Researcher: The target is an ASCH/PUA domain-containing protein from Hymenobacter.

Target sequence: MTTSLTSYSDAIAPQFQITDPTHRQTHDLKTWPECFAAVKAGNKPFDVRRNEENFQVGDLLMLREFDPDTEQYTGRTITRWVSYVLQGGLFGVQPDWCVLGFSELAPIPTGMTDIRLW

Starting nanobody: QVQLVESGGGSVQAGGSLRLSCAASGNTYRILTMGWFRQAPGKEREGVAALNRVGGNTYYADSVKGRFTVSLDNAKNTVYLQMNSLKPEDTALYYCAARPSFDSSTLFDPGEYDYWGQGTQVTVSA

Modeller: All structures and effects on binding here are computed predictions, not measurements.

Researcher: With residues numbered sequentially along each chain, what does F102L do in the binder's CDR3?

Modeller: F102 rests against target T77 and makes a backbone hydrogen bond with T79. The variant ranks worse and has no reliable placement. Leucine could make the same backbone bond, so the flat ring probably matters.

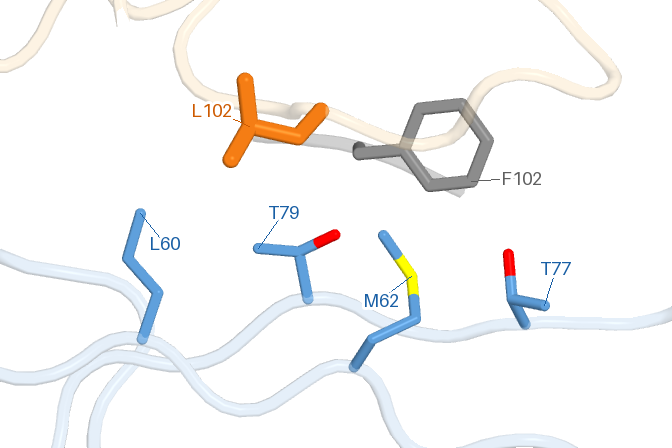
F102L near target L60, M62, T77 and T79, with the old side chain gray, the new one orange and target residues blue. These views use one predicted model apiece and draw its polar contacts as dashes; the discussion ignores those that don't recur across predictions.

Researcher: What about N57R+G111D, in CDR2 and CDR3?

Modeller: Neither original residue touches the target consistently. Predicted affinity is lower, and the binding mode becomes uncertain. The contacts offer no explanation, and neither replacement can be singled out.

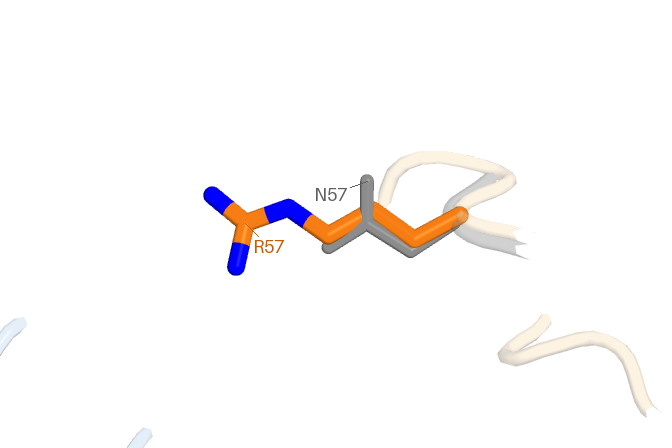
N57R, with no target residue close enough to draw.

Researcher: And D103L in CDR3?

Modeller: D103 forms a salt bridge with target K40 and lies against I78. The replacement is predicted to be damaging, leaving no dependable pose. Leucine might suit I78, but it cannot pair with lysine's charge.

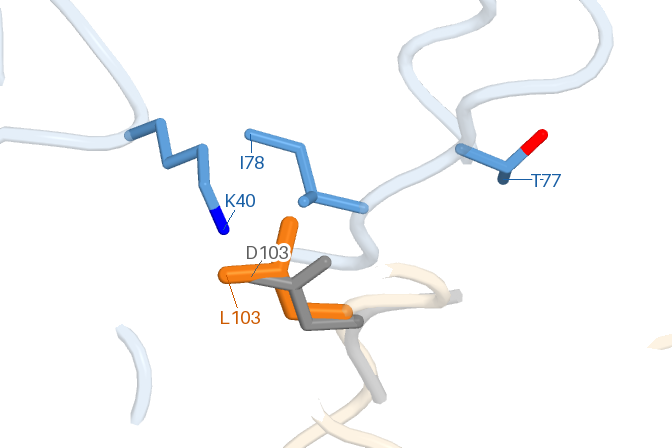
D103L laid onto the earlier pose, with target K40, T77 and I78.

Researcher: How does F102I fare?

Modeller: It replaces the ring beside target T77, at the residue whose backbone bonds to T79. It is expected to reduce affinity, and the docking is uncertain. As with leucine, hydrophobicity alone seems insufficient.

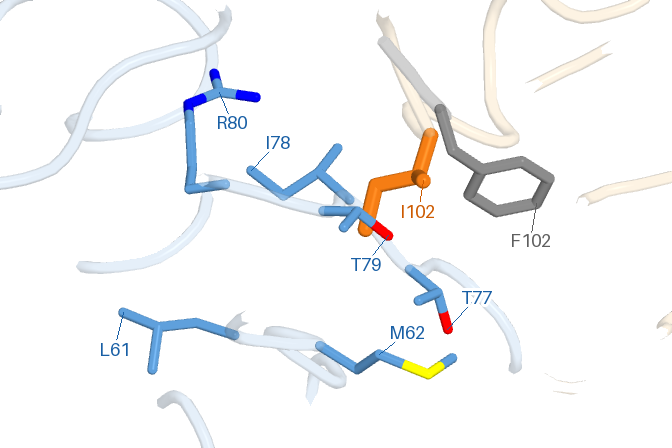
F102I laid onto the earlier pose, with target L61, M62, T77, I78, T79 and R80.

Researcher: What if CDR3 takes S104T?

Modeller: S104 hydrogen-bonds to the backbone of target T77, including through its own backbone. This variant ranks worse, without a trustworthy pose. Threonine keeps the hydroxyl, so the cause is unclear.

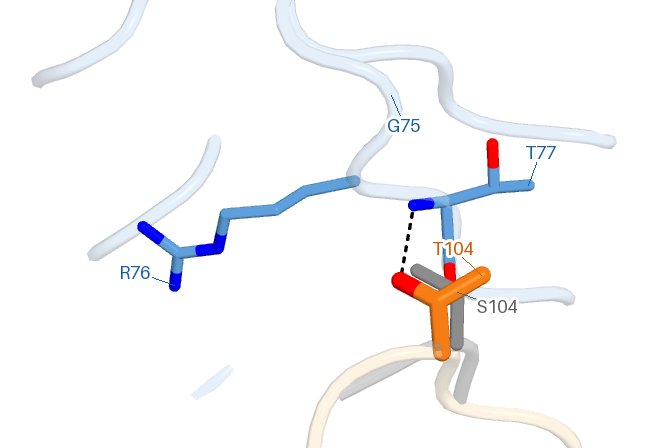
S104T beside target G75, R76 and T77.

Researcher: And its neighbour, with S105D?

Modeller: S105 hydrogen-bonds to target K40. Predicted affinity is far higher, and this variant becomes the template, the design that further replacements build on. D105 nestles against target K40 and R76, forming salt bridges with both. A carboxylate probably suits this positive patch better than a neutral hydroxyl.

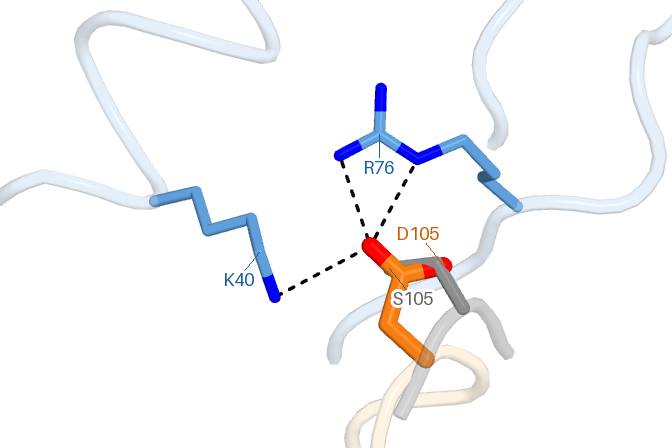
S105D with target K40 and R76.

Researcher: What does N52Q do in CDR2?

Modeller: N52 only grazes target M62 and T79. The variant ranks worse than the template. Q52 still brushes M62 but loses T79. The longer side chain may misplace the amide, though such faint contacts are thin evidence.

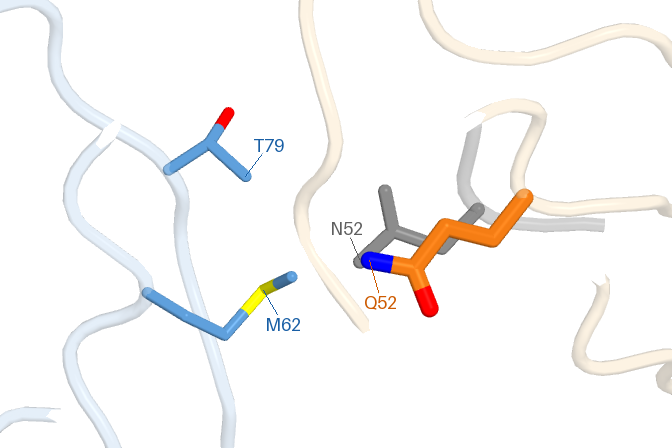
N52Q near target M62 and T79.

Researcher: What about F102L with D105 present?

Modeller: Here F102 lies against both T77 and T79 of the target and hydrogen-bonds with T79 through the backbone. The replacement is expected to reduce affinity sharply, and no convincing pose emerges. The added salt bridges apparently cannot make up for the ring.

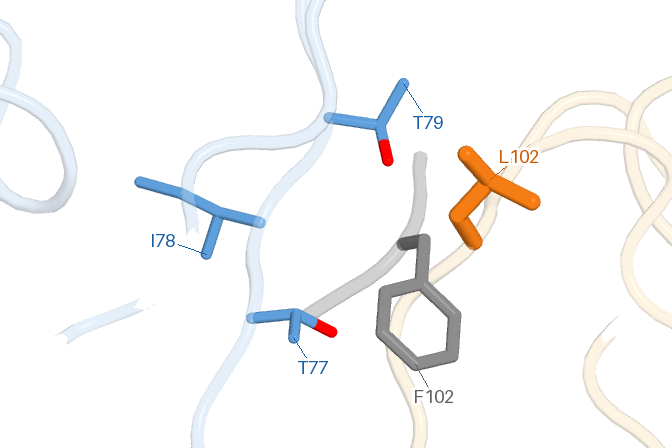
F102L with target T77, I78 and T79.

Researcher: And F102V?

Modeller: The same contacts with target T77 and T79 are at stake. It ranks far worse, with the nanobody's position unresolved. Valine is smaller still, and presumably no aliphatic residue tried covers this strand as phenylalanine does.

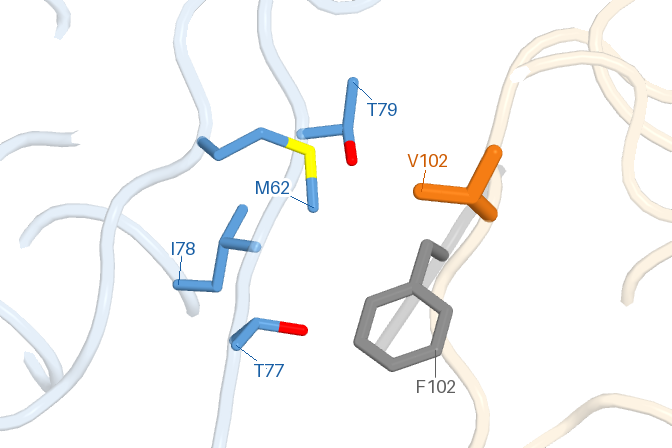
F102V with target M62, T77, I78 and T79.

Researcher: How does D103S compare?

Modeller: The template's D103 still pairs with target K40 and touches I78. Serine is predicted to be very damaging and gives no reliable pose. Since polar and hydrophobic replacements both lose, the charge is probably what counts.

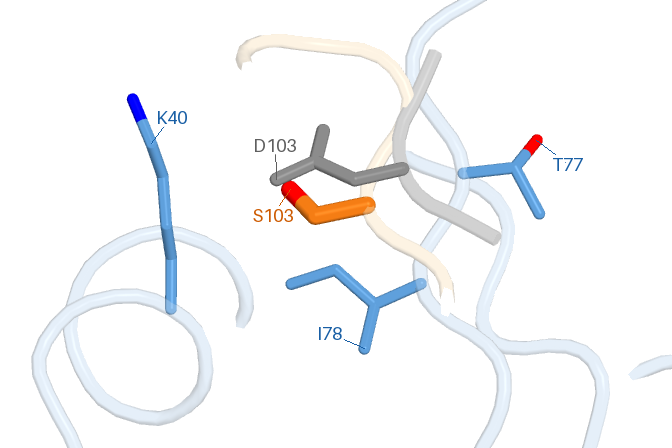
D103S with target K40, T77 and I78.

Researcher: What happens with L32F+G56M, in CDR1 and CDR2?

Modeller: L32 leans on target W81, while G56 has no lasting contact. Predicted affinity is much lower, and the arrangement is uncertain. Both replacements add bulk, so crowding is plausible, but either could be responsible.

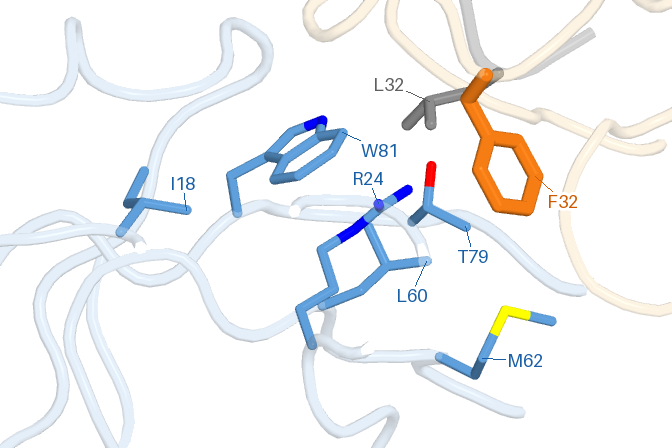
L32F with target I18, R24, L60, M62, T79 and W81.

Researcher: And V54G+S104T?

Modeller: V54, in CDR2, sits against target T26, L60 and M62, while S104 bonds to the backbone of T77. The pair ranks better and becomes the template. The pose shifts: G54 makes a backbone hydrogen bond to T26, and T104 keeps serine's bonds while also pressing against T77. Binder F102 gains contact with I78, although D105 fits less closely against K40, and R53 approaches the like-charged target R24.

Researcher: Which replacement earns the credit?

Modeller: Neither is isolated on this template. S104T alone ranks worse in the starting design, so its effect may depend on context. Removing valine could let the loops settle differently.

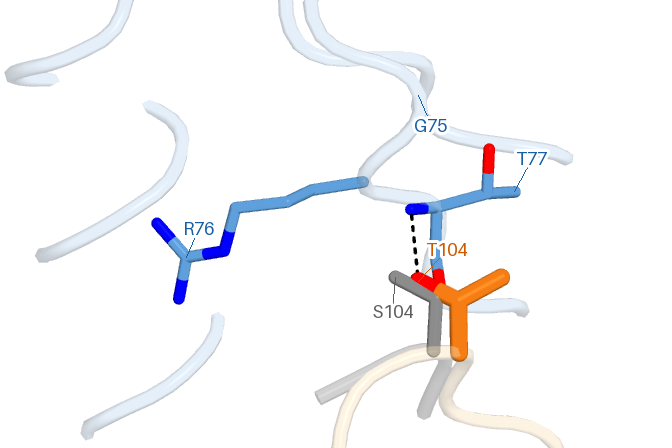
S104T with target G75, R76 and T77.

Researcher: What does G54D+D103G do?

Modeller: G54 bonds to target T26, and D103 holds K40 and touches I78. The variant ranks far worse and cannot be placed with confidence. Losing the salt bridge fits the other results at 103, but a charge near the target's hydrophobic L60 and M62 might also hurt.

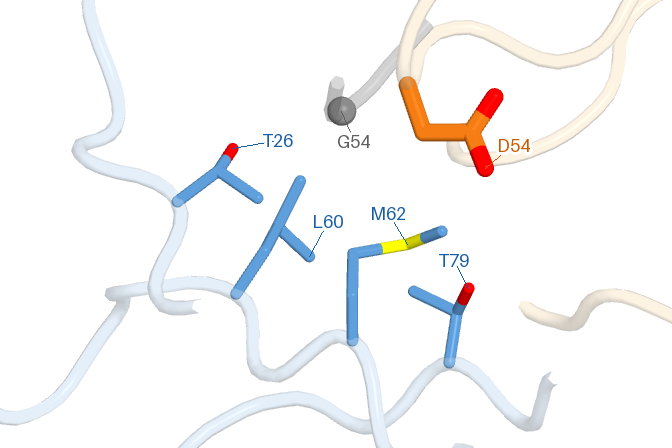
G54D with target T26, L60, M62 and T79.

Researcher: And G54T?

Modeller: G54 contributes its backbone bond to target T26. Threonine is predicted to be tolerated, ranking about the same, so the template keeps glycine. T54 instead rests against T26 and L60. Binder D105 regains its close fit with K40, while F102 loses I78. These exchanges may cancel out, and glycine appears not to be essential.

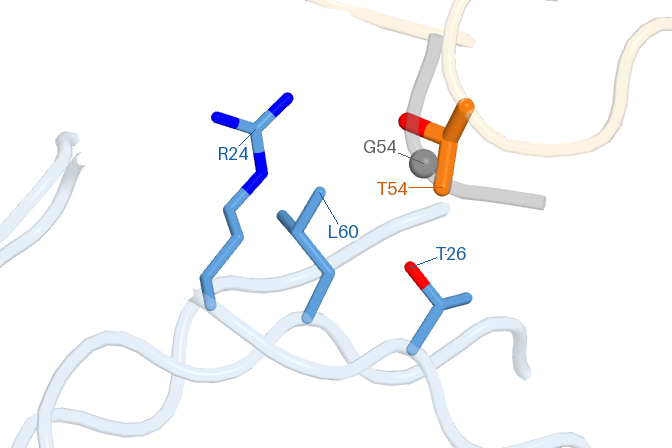
G54T with target R24, T26 and L60.

Researcher: What about T106E in CDR3?

Modeller: T106 has no consistent target contact. Predicted affinity is far lower. E106 only skims target K40, and although binder R53 moves away from R24, that evidently does not compensate. Perhaps another acid beside the binder's D103 and D105 strains the loop, but the contacts do not settle it.

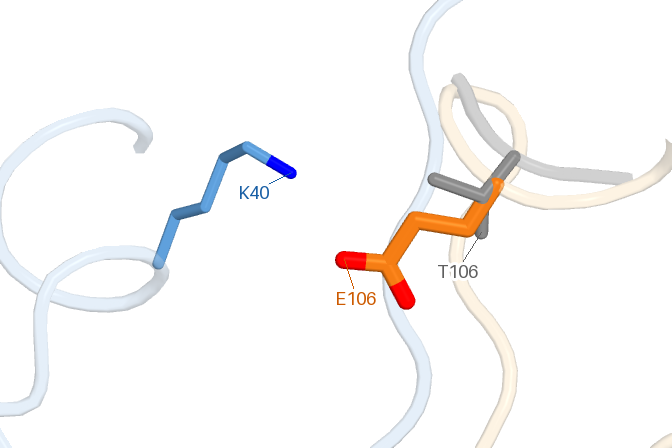
T106E near target K40.

Researcher: And S101T, also in CDR3?

Modeller: S101 makes no steady contact either. The replacement is expected to enhance affinity and is carried forward. T101 touches target E104. Elsewhere, binder L32 gains contact with P21, N52 hydrogen-bonds to T79, and R53 leaves R24 and forms a salt bridge with D20. Binder Y29 loses P21 and W81. The added methyl may help seat the loop and, indirectly, the other CDRs.

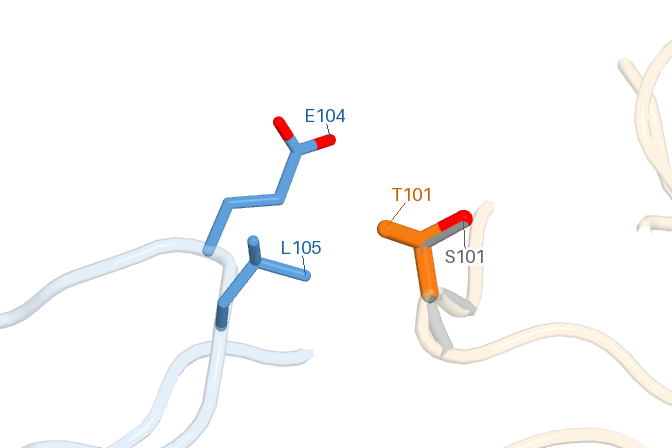
S101T with target E104 and L105, the old binder laid onto the new pose.

Researcher: Which design is best overall?

Modeller: The one with V54G+S101T+S104T+S105D. It ranks far better than the start, and its interface is predicted with confidence.

Final nanobody: QVQLVESGGGSVQAGGSLRLSCAASGNTYRILTMGWFRQAPGKEREGVAALNRGGGNTYYADSVKGRFTVSLDNAKNTVYLQMNSLKPEDTALYYCAARPTFDTDTLFDPGEYDYWGQGTQVTVSA

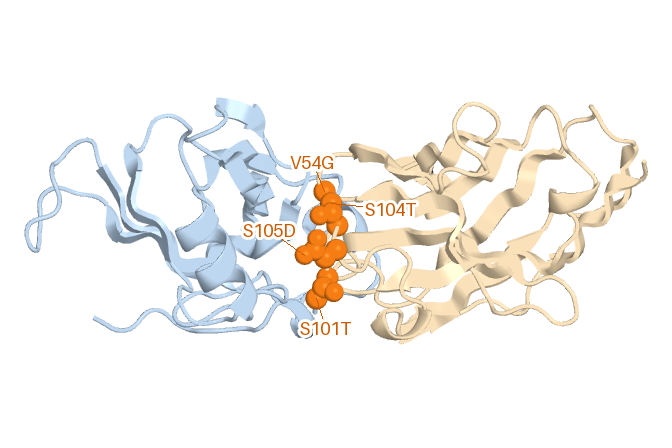
The final complex, target pale blue and binder pale orange, with side chains that differ from the start as orange spheres.

Researcher: So what does this target want from a binder?

Modeller: The predictions favor a CDR3 that runs along the target strand from T77 to T79, making backbone hydrogen bonds from binder positions 102 and 104. They favor phenylalanine at 102, aspartate at 103 for target K40, and aspartate at 105 for K40 and R76, the largest predicted gain. Threonine suits 101, and at 104 it is supported only alongside a changed 54, where glycine and threonine rank alike.

Around that core, binder L32 covers target P21, L60, T79 and W81, N52 bonds to T79, and R53 pairs with D20, though these preferences are less well tested. The predictions argue against aliphatic residues at 102, losing the charge at 103, glutamine at 52, glutamate at 106, and the pairs L32F+G56M and N57R+G111D. Negative charge appears to help where it can form a salt bridge, not simply anywhere near the positive patch.